# A nanobody against the UPF0235 protein DRI91_05080

The target was the UPF0235 protein DRI91_05080 from an Aquificota bacterium, and the binder was a 113-residue nanobody (VHH).

Target sequence: MVSWYREGNRGTIIKVKVIPRSSKPGVQGVEGEYLKVRLKSPPVEGKANRELVEVLAKVLGVSKGQVEIIRGVKGRVKEVMLSGVRPEELEDLA

Starting nanobody: EVQLVESGGGVVQPGGSLRLSCVASRIGYILKVMAWYRQTPGNQRDWLATITSFGGTNYADSVKGRFTVSRDNAKNTVYLQMNSLRPEDTALYYCRDELKDYWGQGTLVTVSS

Predicted starting complex, target first:
């Protein structure tokens, strides 16, 4: 079974695909096994990663410290830990 | 399609308070991830606060501690309580549906002696 999220020990882990250099940054929606997130930043790892954390914290109503990229730091496909976020709280994003 | 409607703006003295409200124009449209922004002439709209369907909130540093976003799901309404207002808070205030990118027309807040 393919899902864009799974439960982890400290919260929920989501699979994200980043779309860089977008004129319309924000959460695009779920496509296949990924949450698609448009970013304004170019594909320079530090800038895109910081923007991704900011976008996710904003739309989930959590602090940036609750959002951690745990896999795929250098790629456009990433796994992100959402500390203290339950799976049902992701329904708005789908 | 869906029009958001802000209300509660007005003129207050520095240190005063106002509560803004945001509703959807369409009956049955459920507010989900909602945010407040403000804009002064010639500038970009600045994000202030977000509230989610489950009550999660996040704030811009410039308003943290002074502004509170809240919601009343029974009334399908989102609020912005603004306390300790300063002249630099003078702006046109908008609510926005963060996922659908719907905006209201804004409500003017003026903080002046």
């Amino acid at each position: 079974m393919v899902s864009w999220y799974r439960e982890g020990n400290r919260g929920t882990i989501i699979k994200v695909k980043v779309i860089p250099r977008s004129s319309k940054p924000g959460v695009q929606g779920v496509e296949g096994e990924y949450l698609k997130v448009r970013l304004k930043s170019p594909p320079v790892e530090g800038k895109a990663n910081r923007e991704l954390v900011e976008v996710l914290a904003k739309v989930l109503g959590v602090s940036k410290g609750q959002v951690e990229i745990i896999r795929g730091v250098k790629g456009r496909v990433k796994e992100v830990m959402l500390s203290g976020v339950r799976p049902e709280e992701l329904e708005d994003l789908a | 399609e869906v029009q958001l409607v802000e209300s509660g703006g007005g003129v207050v003295q520095p240190g005063g308070s106002l509560r803004l409200s945001c509703v959807a124009s369409r009956i049955g449209y459920i507010l989900k991830v909602m945010a407040w922004y403000r804009q002064t002439p010639g500038n970009q709209r600045d994000w202030l606060a977000t509230i989610t369907s489950f009550g999660g909130t996040n704030y811009a540093d410039s308003v943290k501690g002074r502004f509170t976003v809240s919601r009343d799901n029974a009334k399908n309404t989102v609020y912005l309580q603004m306390n300790s207002l300063r002249p630099e808070d003078t702006a046109l205030y908008y609510c926005r549906d963060e996922l659908k990118d719907y905006w209201g027309q804004g409500t003017l807040v003026t903080v002046s002696s």

The site on the target included a helix ending in Ala57 to Leu60, the following loop at Gly61 and Val62, and an acidic helix bearing Glu88, Glu89, Asp92 and Leu93. Lys24, Val27 and the loop from Gly84 to Arg86 also belonged to it. Numbering is sequential along each chain and follows no antibody scheme.

Every structure and every effect on binding described here was computed, and none was measured. Each step modified the template, meaning the best design up to that point.

## 1. E98Q

With E98Q, the predicted affinity of the nanobody for the target fell sharply. Glu98, in CDR3, had only grazed target Lys58, yet its neutral counterpart left the variant without a reliable binding pose. So slight a contact did not explain so large a loss, and the starting design remained the template.

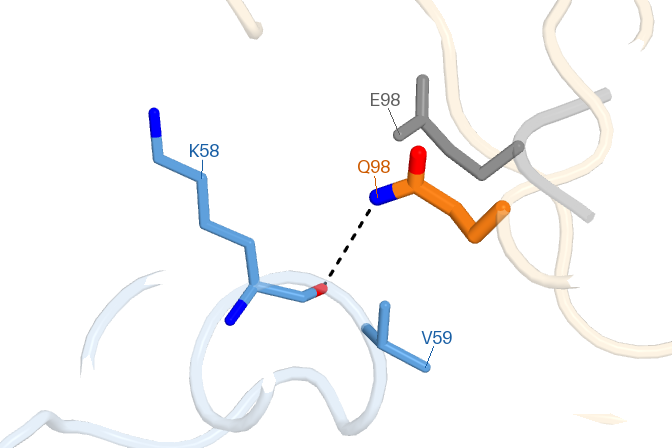
E98Q beside target Lys58 and Val59, with the old side chain in gray, the new one in orange and target residues in blue. In every panel, a dashed line is a polar contact in that particular model; some don't hold up in repeat predictions, and the text doesn't count them.

## 2. K32Q

The K32Q variant was assessed next, and its modelled binding was weaker than the template's. Lys32, in CDR1, had rested against target Asp92, whereas glutamine hardly reached it. The length and positive charge of lysine probably suited this acidic neighbour, and it was retained.

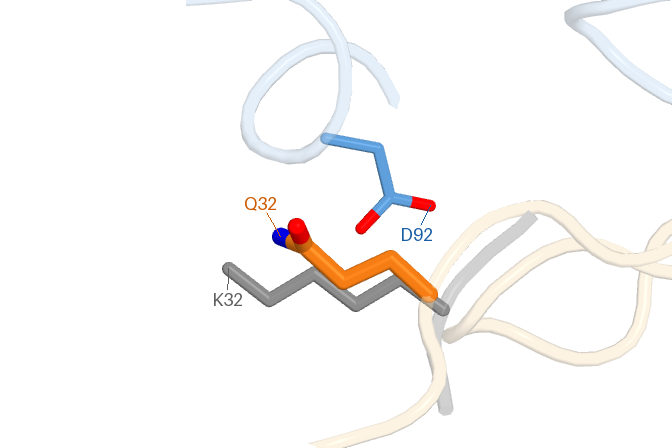
K32Q beside target Asp92.

## 3. F54R

The predicted effect of F54R was to reduce target engagement. Phe54, in CDR2, had lain against target Glu89. Arginine contacted target Glu88 and Glu89, hydrogen-bonded to the Glu88 backbone and formed a salt bridge with Glu91. Elsewhere, binder Asn58 gained packing against target Val62, while binder Leu99 lost it against target Leu93.

The new polar contacts may not have repaid the cost of desolvating and ordering a flexible, charged side chain. The substitution was discarded.

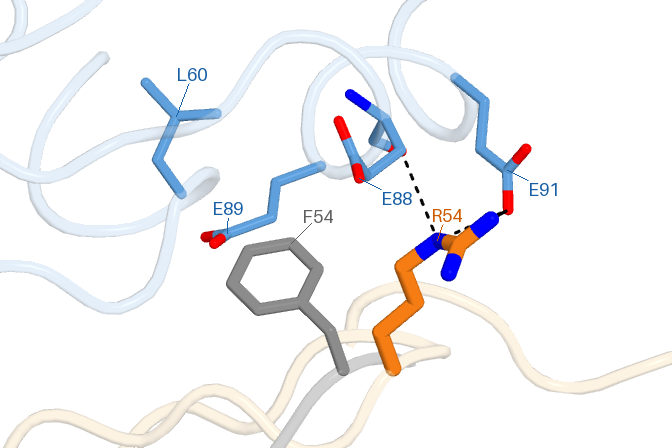
F54R with target Leu60, Glu88, Glu89 and Glu91.

## 4. K32T, F54L, E98L and L99R

The variant carrying K32T, F54L, E98L and L99R seemed, by prediction, to bind far less strongly than the template. It could not be placed on the target with confidence and was dropped. Leu99, in CDR3, had nestled against target Val27, Asp92 and Leu93, a partly nonpolar patch where arginine might fit poorly. The side chains meeting target Glu89 and Asp92 from CDR2 and CDR1 had changed too, so no single cause could be assigned.

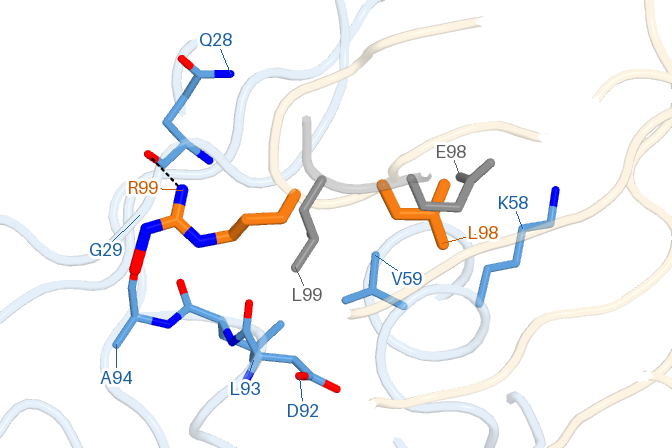
L99R and E98L near target Lys58, Val59, Asp92 and Leu93.

## 5. S53I

With S53I, computed affinity dropped steeply. Ser53, in CDR2, had hydrogen-bonded to target Asp92 through both backbone and side chain, while the variant had no dependable pose. Isoleucine offers a carboxylate no side-chain donor, and its branched, nonpolar bulk probably suited this spot badly. The template was unchanged.

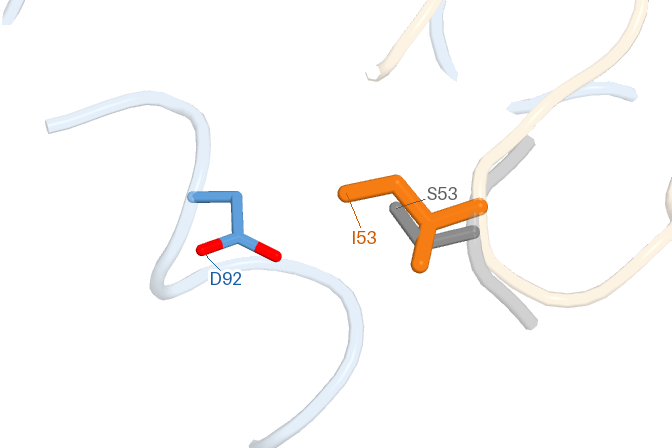
S53I beside target Asp92.

## 6. V33P, S53N, F54Q and L99S

When V33P, S53N, F54Q and L99S were assessed together, predicted binding was much weaker than the template's. No trustworthy complex emerged, and the set was rejected. Binder Val33 had contacted target Val59 and Asp92, and proline may have disturbed the backbone there. Loss of the nonpolar surfaces of binder Phe54 and Leu99, or of the Ser53 hydroxyl, could equally have contributed.

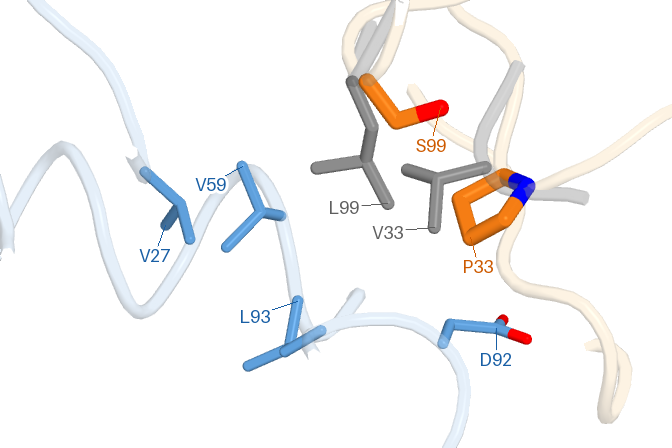
L99S and V33P, laid onto the earlier design's pose, with target Val27, Val59, Asp92 and Leu93.

## 7. G56R

G56R improved predicted target engagement relative to the template. Gly56, in CDR2, had merely brushed target Gly61. Arginine lay against target Gly61, Val62 and Glu89, hydrogen-bonded to the Gly84 backbone and formed a salt bridge with Glu89.

A long side chain thus reached surface that glycine had left unused. This apparently outweighed both the nearby positive charge of target Arg86 and the loss of the backbone hydrogen bond between binder Ser53 and target Asp92. The variant became the template.

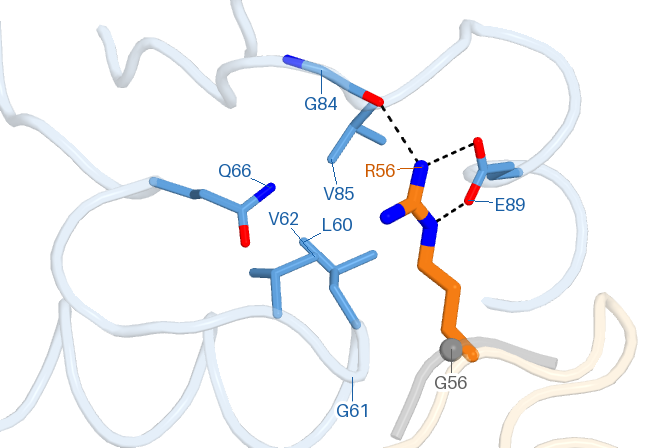
G56R among target Gly61, Val62, Gly84 and Glu89.

## 8. S53R

The S53R variant appeared in the model to bind more strongly than the template. The serine's hydrogen bond to target Asp92 gave way to salt bridges with target Glu91 and Asp92. Unlike isoleucine, arginine could still donate hydrogen bonds and also complemented the charge of the acidic helix, which suggested that chemistry mattered more than size here. S53R was carried forward with G56R.

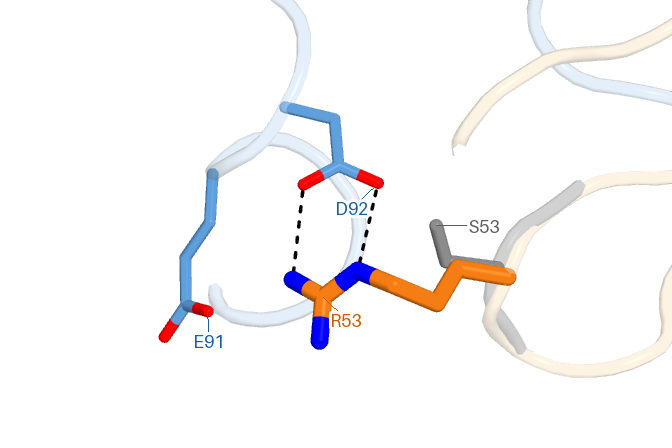
S53R beside target Glu91 and Asp92.

## 9. K32G, R56Y, N58I and D101E

With K32G, R56Y, N58I and D101E, expected affinity fell a long way. Each replaced residue had engaged the target. Besides the contacts of binder Lys32 and Arg56, Asn58 in CDR2 had touched target Gly61 and hydrogen-bonded to the Val62 backbone, and Asp101 in CDR3 had formed a salt bridge with target Lys24. The variant's pose was uncertain, the individual effects were inseparable, and the template stood.

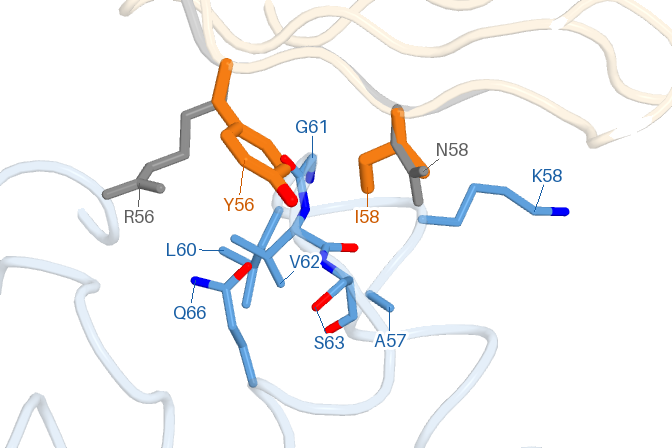
R56Y and N58I, laid onto the earlier design's pose, near target Lys58, Gly61, Val62 and Gln66.

## 10. I30S, V33I, F54R and N58K

For the combination of I30S, V33I, F54R and N58K, modelled binding was far weaker than the template's. Position 30, in CDR1, made no lasting contact before or after. Binder Ile33 reached target Asp92 as well as Val59, and binder Arg54 again paired with target Glu91. The new lysine at binder position 58 lay against target Ala57, Lys58 and Gly61 but lacked the asparagine's hydrogen bond to the Val62 backbone.

Although binder Arg53 gained packing against target Asp92, binder Thr50 lost its hydrogen bond to the backbone of target Lys58, and binder Arg56 lost packing against target Glu89. The missing bonds to the target backbone plausibly contributed, and the set was discarded.

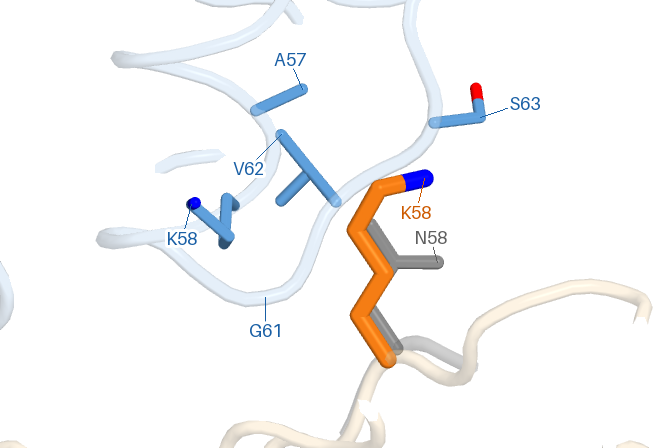
N58K with target Ala57, Lys58, Gly61, Val62 and Ser63.

## 11. F54K

The computed effect of F54K was reduced engagement of the target. Lysine gave up the ring's packing against target Glu89 and only skimmed Glu88, although binder Arg53 settled against target Asp92. Together with F54R, this suggested that an aromatic face served position 54 better than a positive charge, despite the acidic surroundings. Phenylalanine stayed in the template.

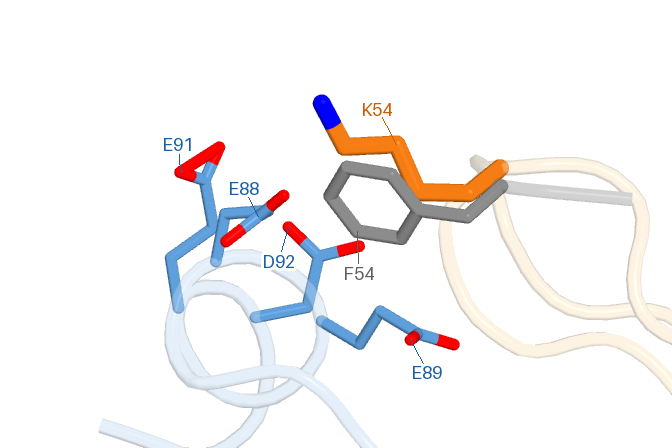
F54K with target Glu88, Glu89, Glu91 and Asp92.

## 12. V33I

The V33I variant was predicted to bind about as strongly as the template. The slightly larger side chain kept the contact with target Val59 and extended to Asp92, while binder Leu99 regained target Leu93. This extra packing brought no evident benefit, so valine was kept. V33I alone was therefore unlikely to explain the loss in step 10.

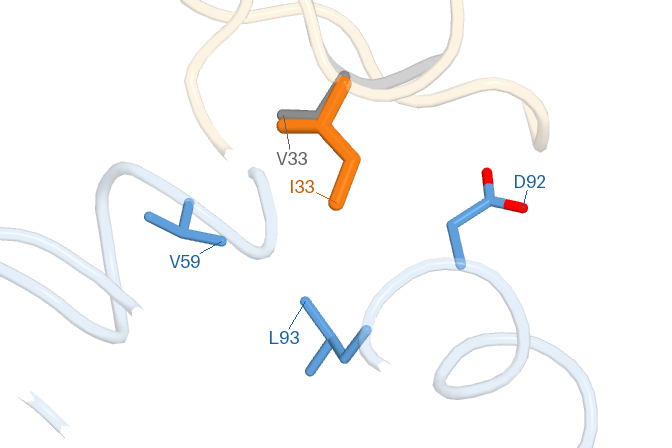
V33I with target Val59, Asp92 and Leu93.

## 13. T50S, R53Y, F54I and T57Q

With T50S, R53Y, F54I and T57Q, all in CDR2, predicted affinity declined severely. No convincing pose was found, and the template was retained. Binder Thr57 had scarcely met target Gly61, but the other substitutions trimmed a side chain lying against target Lys58, removed the charge paired with Glu91 and Asp92, and took away the ring beside Glu89. Any of these could have mattered.

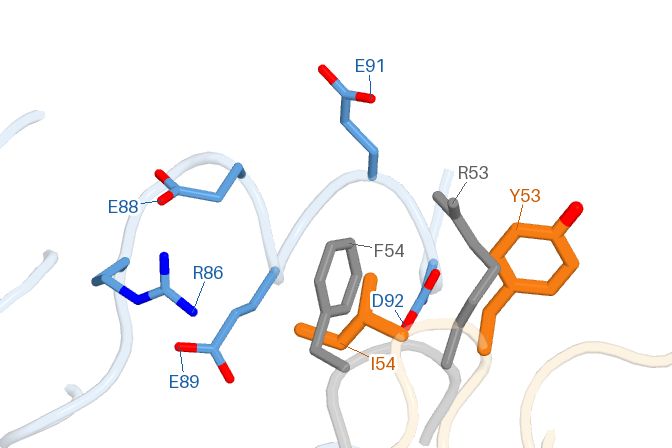
F54I and R53Y with target Arg86, Glu88, Glu89, Glu91 and Asp92.

## 14. I30K, V33I, F54R and N58K

The next variant combined I30K, V33I, F54R and N58K, and its computed binding was much weaker than the template's. Binder Lys30 found no stable partner, while Ile33 and Arg54 behaved much as in step 10. The hydrogen bonds from binder positions 50 and 58 to the backbone of target Lys58 and Val62 again disappeared. The repetition supported their importance without isolating it, since F54R was unfavorable even alone. Nothing was carried forward.

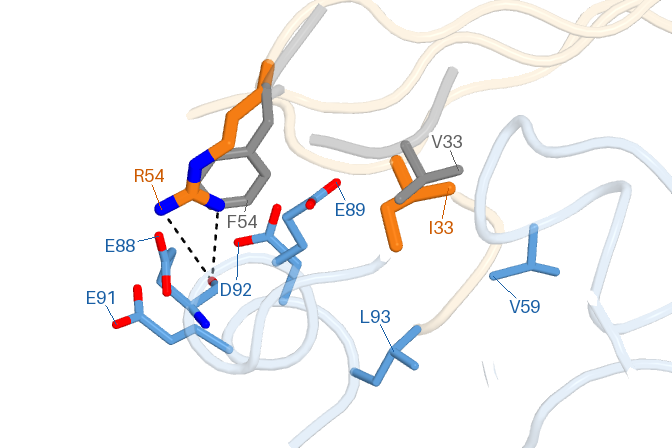
F54R and V33I near target Val59, Glu88, Glu89, Glu91 and Asp92.

## 15. G28T, F54W, E98L and L99I

Together, G28T, F54W, E98L and L99I improved modelled target engagement. Position 28, in CDR1, had no persistent contact in either form. Binder Trp54 spread across target Glu88, Glu89 and Asp92, where phenylalanine had covered only Glu89. In CDR3, Leu98 exchanged the glutamate's marginal contact with target Lys58 for packing against Val59, and Ile99 kept target Val27 while trading Asp92 for Leu93.

A broader ring and better nonpolar matching probably helped, although no substitution could be credited alone. The result also showed that a negative charge at binder position 98 was dispensable in this setting, leaving step 1 unexplained. The variant became the template.

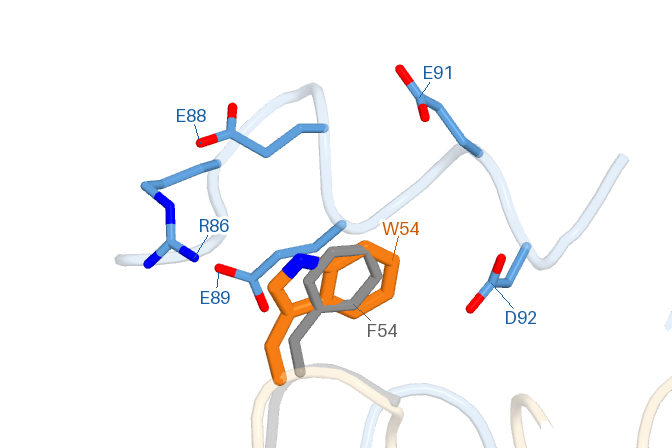
F54W with target Arg86, Glu88, Glu89, Glu91 and Asp92.

## 16. V33N, N58D, L98I and D101I

The variant bearing V33N, N58D, L98I and D101I was expected to bind far less strongly than the template. It had no well-defined pose and was not kept. Binder Val33 and Leu98 had both rested on target Val59. Aspartate at binder position 58 lacked the amide donor suited to the target backbone, and isoleucine at 101 could not form a salt bridge with target Lys24. Their shares in the loss remained unknown.

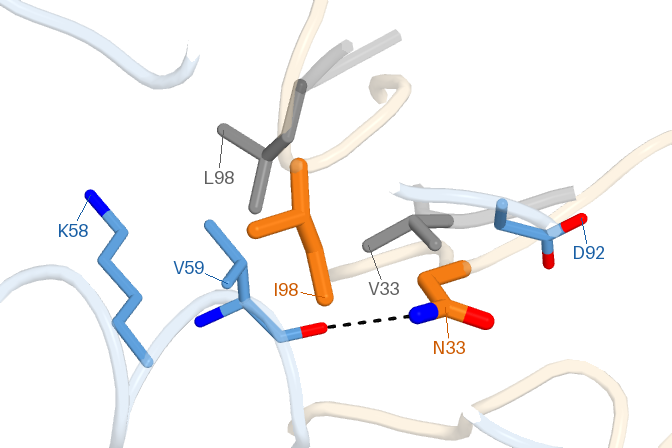
V33N and L98I with target Lys58, Val59 and Asp92.

## The resulting design

The best design came from step 15. It carried G28T, S53R, F54W, G56R, E98L and L99I, had a confidently modelled interface, and was predicted to bind far better than the starting nanobody.

Final sequence: EVQLVESGGGVVQPGGSLRLSCVASRITYILKVMAWYRQTPGNQRDWLATITRWGRTNYADSVKGRFTVSRDNAKNTVYLQMNSLRPEDTALYYCRDLIKDYWGQGTLVTVSS

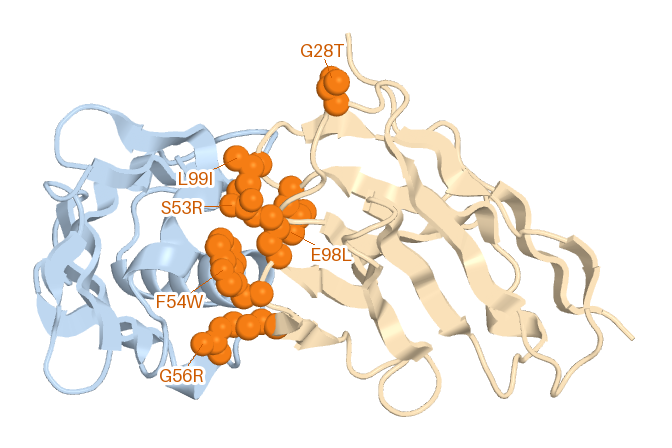
The whole final complex, with the target in pale blue, the binder in pale orange and side chains that differ from the start as orange spheres.

## What the target asked of a binder

The predictions favored arginine at binder positions 53 and 56, each supported by a single substitution. In the final complex these paired with target Asp92 and Glu89, respectively. Between them, position 54 did best with an aromatic ring against the acidic helix.

Aliphatic side chains suited the nonpolar surface, with valine or isoleucine at binder position 33 and leucine at 98 meeting target Val59, and isoleucine at 99 meeting target Val27 and Leu93. Binder Trp54, Leu98 and Ile99 were supported only as part of a group. The favored design also kept binder Lys32 against target Asp92, framework Trp47 against target Lys58, binder Asp101 paired with target Lys24, and binder Thr50 and Asn58 bonded to the target backbone.

The predictions disfavored isoleucine at binder position 53, glutamine at 32 or 98, and every combination that replaced Asn58. They also disfavored arginine or lysine at 54: positive charge near the acidic helix helped only at particular positions, and a new salt bridge did not by itself ensure stronger predicted binding.